# Editing a nanobody against the control protein C.SmaI

The target was the control protein C.SmaI from Enterobacterales. All structures and all effects of sequence changes were inferred from computer predictions, and none was measured.

Target sequence: MPDADICFMDIKEILAENVRSYRNINNLSQEQLAEISGLHRTYIGSVERKERNVTLSTLIILAKALNTSVPKLLTRQGLKNEQG

Starting nanobody (VHH): DVQLQESGGGSVQAGGSLTLSCTASGLIYSRYLMGWYRQAPGKERELIATISSGGRAIYKDSVQGRFIITRDNTGDNTKSTVTLQMNRLKPEDTAVYYCNTVNLMTAEETWGQGTRVTVSS

Structure prediction before any mutation:
């Protein structure tokens, strides 16, 4: 179901949540994701803190490094279905 | 120009194993991520496994524990070979499997021609 009152789509927030969630699902530290993607760890951190505009090229690389797709990185996914 | 050569597909009974191979040639000047996608009939192409030049592998949940991706970066500075060992195959693994590379400097992608895998029940 779509959310009825999404008046604001902050792509930085969606990306930050998804990058962190996919990284955690894959049991990766920010340093390990940096190694896979060829990006600096501080860049990864800034993306997860919503402090960075990313290019399409960076999105493609992040999606591949996290074993997902660009559309999924940019769409709310409900990735936190772990219940302990 | 990166060129990909895929091999190893075919038909197998459920519970069986297959190994796919992908050799990337024409690699120069940059690091590349390599991986495997698959596309079942009527479905979107999906990424199932990636592997870095350092050998770190990441898998989609549906294949985790059954598929093993490995990568051999030989002393030839122009080639890498990636292998996908597929174990305990299920009918839902039936798909065309595509090797893919992405250049980490440019985000340019190269795709293999596709290798058909059929798993019968």
């Amino acid at each position: 179901m779509p959310d009825a009152d999404i008046c604001f789509m902050d792509i930085k927030e969606i990306l930050a949540e998804n990058v962190r969630s996919y990284r955690n699902i894959n049991n990766l530290s920010q340093e390990q994701l940096a190694e896979i993607s060829g990006l600096h760890r501080t860049y990864i951190g800034s993306v997860e803190r919503k402090e960075r505009n990313v290019t399409l090229s960076t999105l493609i690389i992040l999606a591949k490094a996290l074993n997902t797709s660009v559309p999924k990185l940019l769409t709310r996914q409900g990735l936190k279905n772990e219940q302990g | 120009d990166v060129q990909l050569q895929e091999s190893g597909g075919g038909s197998v009974q459920a519970g069986g194993s297959l190994t796919l191979s992908c050799t990337a040639s024409g690699l120069i000047y940059s690091r590349y991520l390599m991986g495997w996608y698959r596309q079942a009939p009527g479905k979107e192409r999906e990424l199932i496994a990636t592997i870095s030049s350092g050998g770190r592998a990441i898998y989609k949940d549906s294949v985790q524990g059954r598929f093993i991706i490995t990568r051999d970066n030989t002393g030839d500075n122009t080639k890498s070979t990636v292998t996908l060992q597929m174990n305990r195959l299920k009918p839902e693994d039936t798909a065309v499997y595509y090797c893919n590379t992405v250049n980490l400097m440019t985000a340019e992608e190269t795709w293999g021609q596709g290798t058909r895998v059929t798993v019968s029940s």

Residues are numbered sequentially along each chain, not by an antibody scheme.

The starting design lay against a mostly helical face of the target. In CDR2, Ser52, Arg56 and Ile58 gathered around target Ile36, and Arg56 formed a salt bridge with target Glu35. Leu33 of CDR1 touched target Ile36, Lys64 and Ala65. CDR3 covered the target helix from Ser57 to Lys64, with binder Glu109 forming a salt bridge to that lysine. From the framework, Tyr37 hydrogen-bonded to the same lysine and Leu47 rested against target Asn67.

## Mutant 1: R56V and M105R

With R56V in CDR2 and M105R in CDR3, the predicted affinity for the target rose. Val56 gave up the arginine's salt bridge but lay against target Glu35 and Ile36. Target Glu35 also gained a contact with binder Ser52 and a hydrogen bond from the Gly54 backbone, so the shorter side chain may have let the loop settle closer. Neither residue at binder position 105 held a steady contact, though the edits were not tested apart. Both were kept in the current lead.

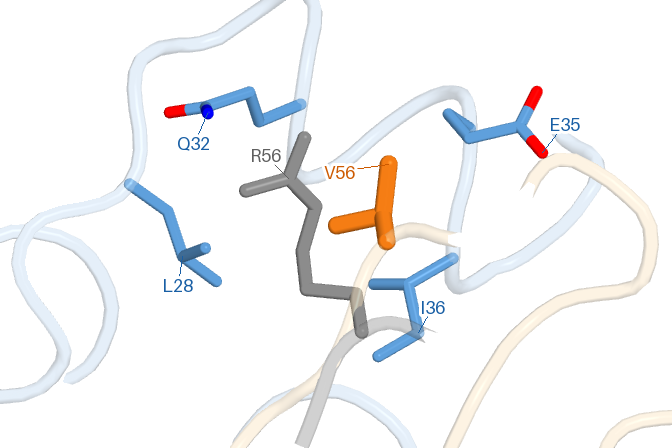
R56V near target Gln32, Glu35 and Ile36, with the old side chain gray, the new one orange and target residues blue. Each close-up shows one of several predicted models, with close polar atoms joined by dashes; the text follows the consensus of the predictions, so the two can differ.

## Mutant 2: A107S and E109K

A107S with E109K, both in CDR3, gave a far worse predicted binder, which could not be placed reliably on the target. Ala107 had touched target Ser57, Ile60 and Ile61, a largely nonpolar patch that may suit serine less. Lys109 put a positive charge where glutamate had paired with target Lys64. Repulsion was a plausible cause, but either edit could have contributed. Neither was kept.

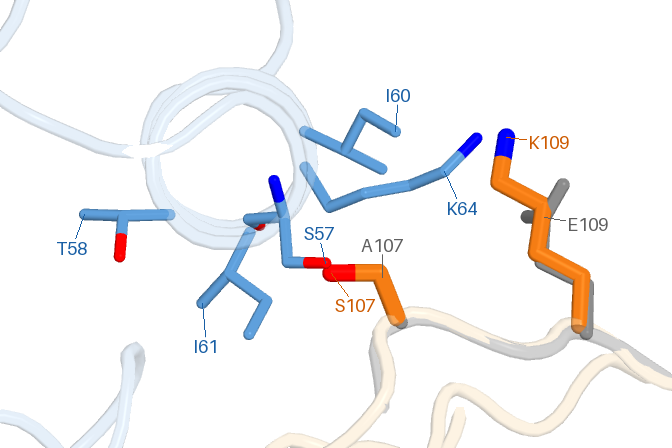
A107S and E109K, laid onto the earlier pose, near target Ser57, Ile60, Ile61 and Lys64.

## Mutant 3: V102F and E109D

Predicted binding improved after V102F and E109D in CDR3. Val102 had reached only target Lys64, whereas the phenylalanine ring also covered Ile60 and Ile61. The shorter Asp109 retained the salt bridge, and binder Asn100 gained a hydrogen bond to target Lys64. Binder Leu33 lost touch with that lysine, and Ala107 with target Ile61. Broader hydrophobic cover with the charge pair intact may explain the gain, but the credit could not be divided. Both edits entered the current lead.

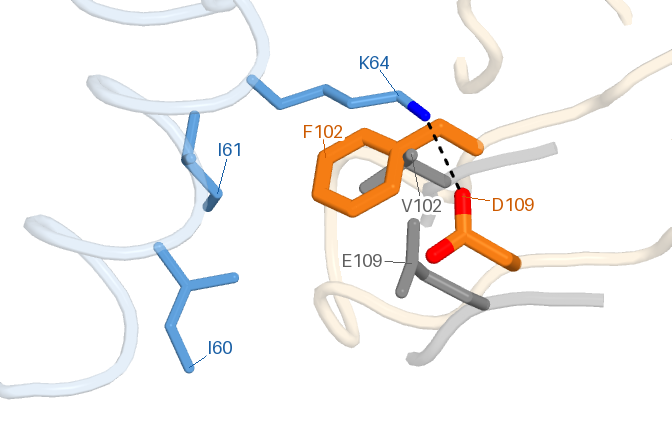
V102F and E109D beside target Ile60, Ile61 and Lys64.

## Mutant 4: N100Q

N100Q in CDR3 was worth a look, because it impaired predicted binding. Asn100 had hydrogen-bonded to target Lys64, which Gln100 only grazed. Both carry an amide, so the extra methylene probably moved that group out of position. Asn100 stayed.

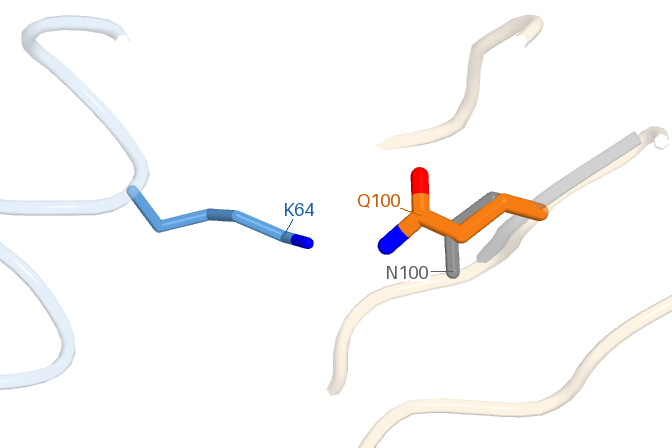
N100Q beside target Lys64.

## Mutant 5: T50M

The T50M variant was set against the current lead, and its predicted binding was superior. In CDR2, Thr50 had hardly reached target Ile36, while Met50 settled against both Ile36 and Ala65. The longer, flexible, nonpolar side chain probably filled space between the two proteins. This mutant became the current lead.

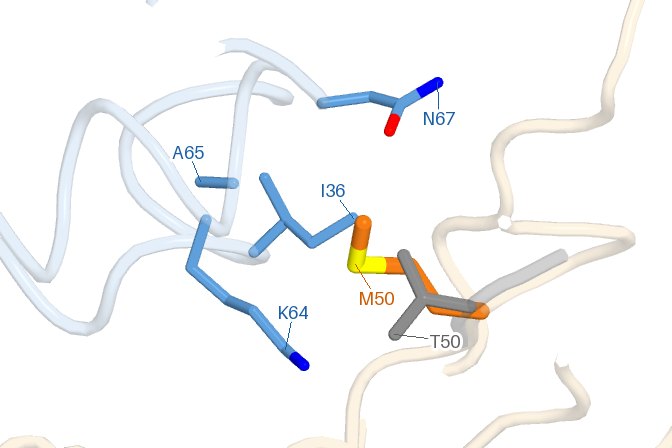
T50M among target Ile36, Lys64, Ala65 and Asn67.

## Mutant 6: V56P

V56P was predicted to impair binding severely. Val56 in the current lead lay against target Gln32 and Glu35, whereas Pro56 met Glu35 and Ile36. The pose shifted, and binder Ser52 lost a hydrogen bond it had by then formed to target Glu35. Proline restricts the backbone and lacks an amide hydrogen, so it may have distorted CDR2. The edit was dropped.

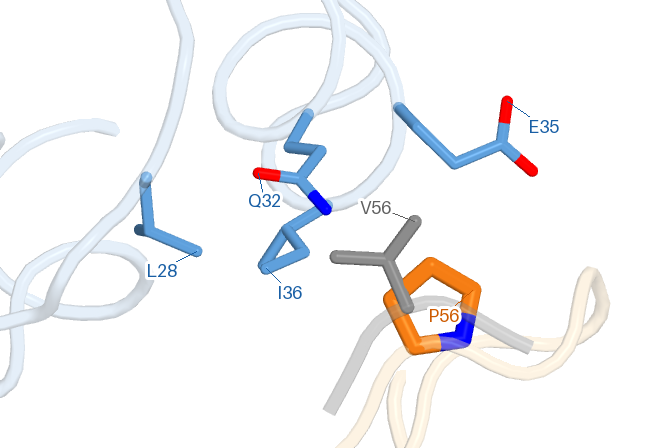
V56P near target Leu28, Gln32, Glu35 and Ile36.

## Mutant 7: A57D

With A57D in CDR2, predicted affinity stayed about where it was. Neither alanine nor aspartate made a lasting contact with the target, which probably explains why the charge was tolerated. The neighboring Val56 picked up target Ile36 without evident benefit. The current lead was unchanged.

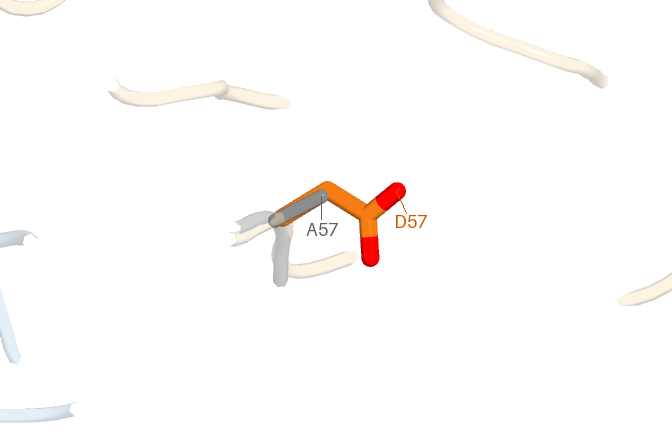
A57D, with no target residue close enough to be drawn.

## Mutant 8: L104S

L104S in CDR3 made a worse predicted binder. Leu104 had rested on target Ser37, but the small, polar serine only brushed Ser37, Gly38 and Ile61. A new contact between binder Met50 and target Asn67 did not compensate. The site seemed to need leucine's reach, and Leu104 was retained.

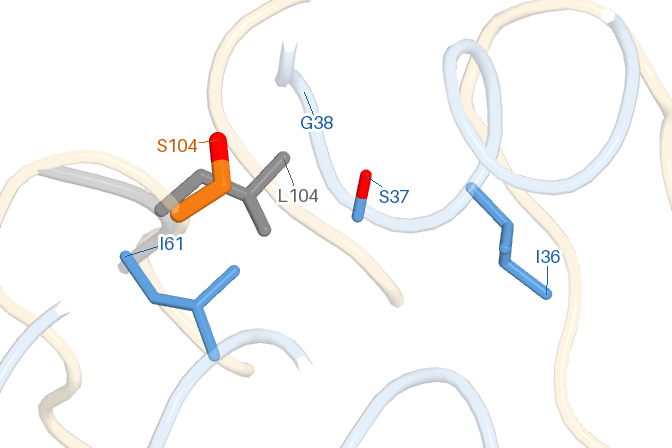
L104S near target Ile36, Ser37, Gly38 and Ile61.

## Mutant 9: L33A

Predicted binding deteriorated sharply after L33A in CDR1, and no trustworthy arrangement of the complex emerged. Leu33 had pressed against target Ile36. Cutting it back to a methyl group probably left a hole in the hydrophobic center of the interface, and may also have removed support for nearby binder side chains. Leu33 stayed.

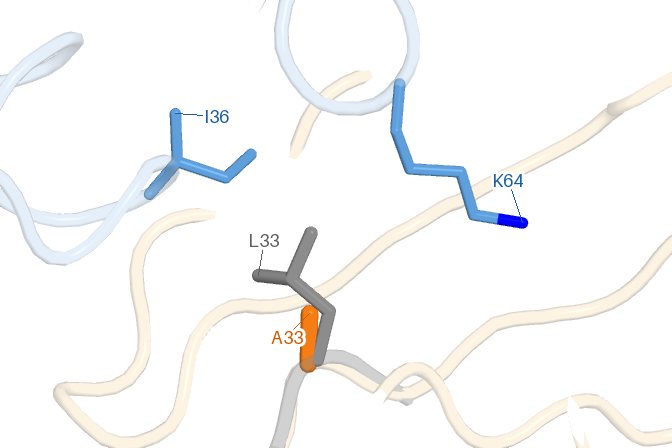
L33A, laid onto the earlier pose, near target Ile36 and Lys64.

## Mutant 10: L33V and V56E

The pairing of L33V and V56E deserved a look, as it greatly weakened predicted binding. The binder's position became too uncertain to read contacts. Valine may have been too short to replace Leu33 against target Ile36, and Glu56 brought a negative charge to a position that had touched target Glu35. Either could account for the loss, and both were discarded.

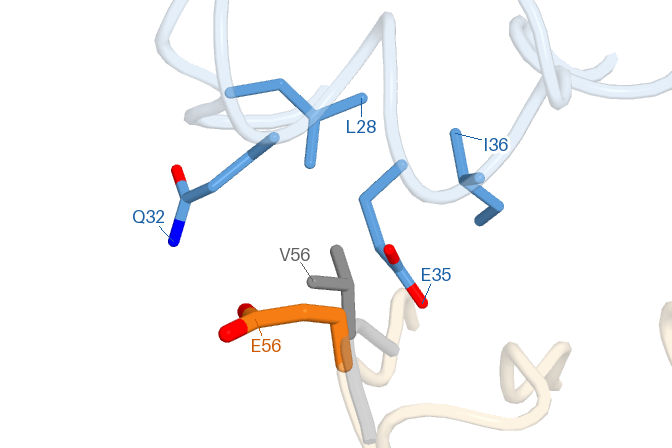
V56E, laid onto the earlier pose, near target Leu28, Gln32, Glu35 and Ile36.

## Mutant 11: G54A and D109L

Against the current lead, the G54A and D109L variant was far inferior in predicted binding, with no dependable pose. Leucine could not reproduce the salt bridge from Asp109 to target Lys64. Gly54 had hydrogen-bonded through its backbone to target Glu35, possibly in a conformation that alanine adopts less easily. The two effects could not be separated, and neither edit was kept.

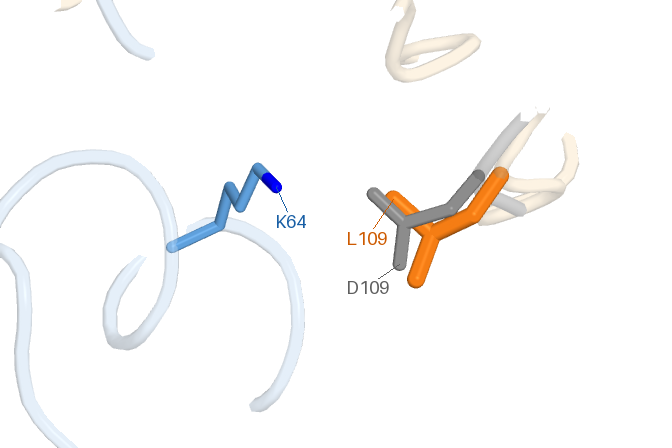
D109L, laid onto the earlier pose, beside target Lys64.

## Mutant 12: L33I and M50T

L33I with M50T was a predicted impairment. Ile33 kept the contact with target Ile36 and added Ala65, but Thr50 held neither of those residues as methionine had. Since M50T undid the favorable edit of mutant 5, it may explain the decline, leaving the effect of isoleucine itself unknown. The current lead kept Leu33 and Met50.

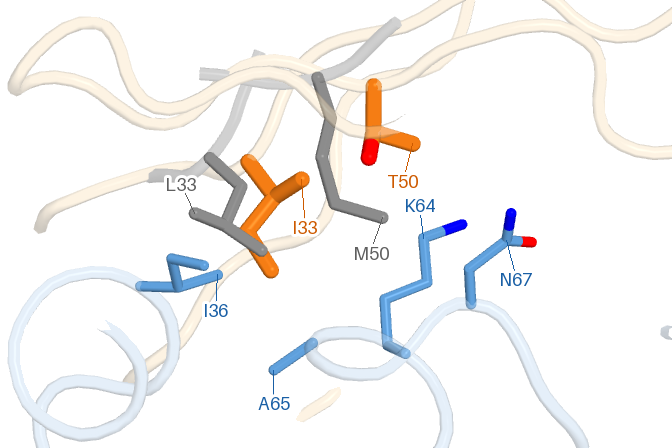
L33I and M50T among target Ile36, Lys64, Ala65 and Asn67.

## Mutant 13: S52N and V56H

With S52N and V56H in CDR2, predicted affinity fell steeply. Ser52 had both hydrogen-bonded to and nestled against target Glu35. Asn52 bonded to that residue's backbone and still touched target Ile36, while His56 only skimmed the two. Binder Gly54 lost its hydrogen bond to target Glu35, and Ile58 its contact with target Asn26. Together, the larger side chains may have pushed the loop out of place. Both were rejected.

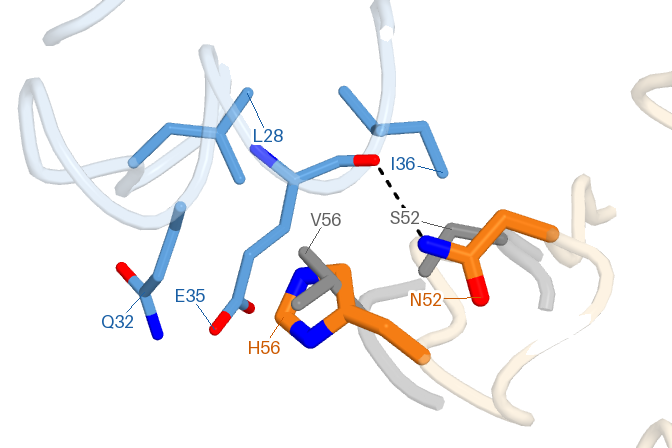
S52N and V56H near target Leu28, Gln32, Glu35 and Ile36.

## Mutant 14: S52R

S52R alone gave a worse predicted binder. Arginine might have been expected to pair with target Glu35, but no salt bridge appeared. Like asparagine, it hydrogen-bonded to that residue's backbone and kept touching target Ile36, without serine's close fit against the glutamate. Small size seemed to matter more here than opposite charge, and Ser52 stayed.

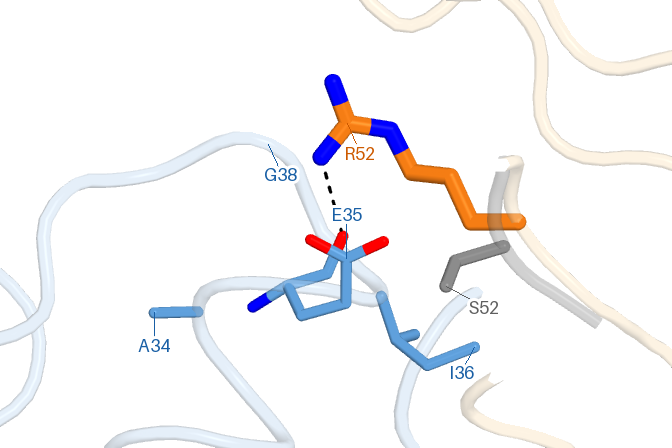
S52R near target Ala34, Glu35, Ile36 and Gly38.

## Mutant 15: S52E and G55M

Predicted binding dropped heavily after S52E and G55M in CDR2, and the complex could not be modelled with confidence. Glu52 replaced a hydrogen-bond partner of target Glu35 with a larger group of like charge. Gly55 had only lightly touched the same glutamate, and methionine may have crowded or strained the turn. Neither edit was isolated or carried forward.

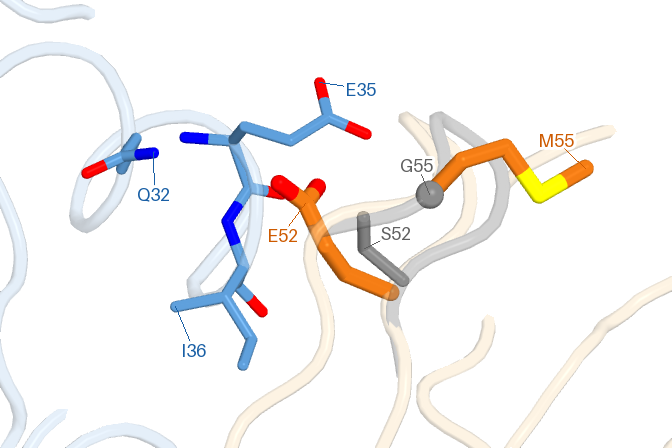
S52E and G55M, laid onto the earlier pose, near target Gln32, Glu35 and Ile36.

## Mutant 16: L104P and D109E

L104P with D109E in CDR3 merited a look, because it badly impaired predicted binding, leaving no credible placement. Glutamate at binder position 109 had formed a salt bridge with target Lys64 in the starting design, which made proline the likelier cause. It removed the leucine that lay on target Ser37 and may have bent the loop. Glutamate could still have fitted less well alongside Phe102. Both edits were dropped.

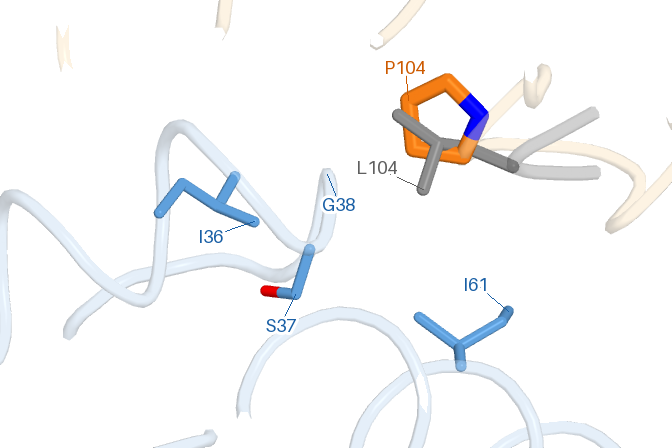
L104P near target Ile36, Ser37, Gly38 and Ile61.

## The resulting design and what the target wants

The best design was mutant 5, carrying T50M, R56V, V102F, M105R and E109D. It was predicted to bind far better than the start, although its modelled interface was only moderately confident.

Final sequence: DVQLQESGGGSVQAGGSLTLSCTASGLIYSRYLMGWYRQAPGKERELIAMISSGGVAIYKDSVQGRFIITRDNTGDNTKSTVTLQMNRLKPEDTAVYYCNTFNLRTAEDTWGQGTRVTVSS

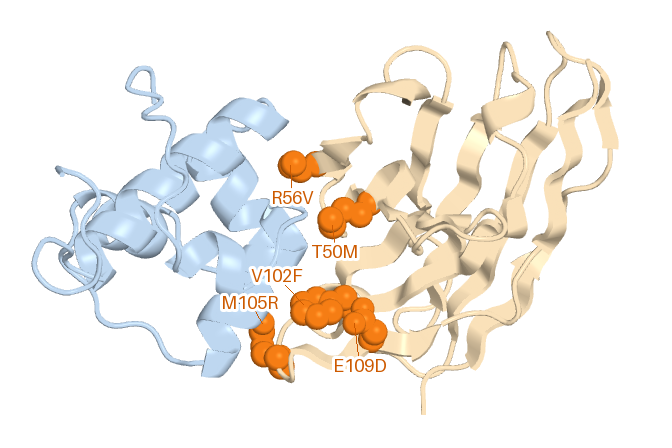
The whole final complex, with the target pale blue, the binder pale orange and side chains that differ from the start as orange spheres.

The predictions favored hydrophobic cover over target Ile36, supplied by binder Leu33, Met50 and Ile58, with methionine also reaching target Ala65. Binder Phe102 covered target Ile60 and Ile61, and Leu104 supplied useful bulk at target Ser37. Shrinking binder position 33 to alanine or 104 to serine was unfavorable.

At target Lys64, the predictions favored an acidic side chain at binder position 109, with hydrogen bonds from Asn100 and Tyr37. Glutamine was a poorer fit at 100, and both mutants that removed the acid fared far worse, though each carried a second edit.

At target Glu35, they favored a compact CDR2, with Ser52 and the Gly54 backbone making hydrogen bonds and valine at 56. They argued against arginine at 52 and proline at 56. Paired edits also cautioned, less firmly, against added bulk or negative charge in this turn and against proline at 104.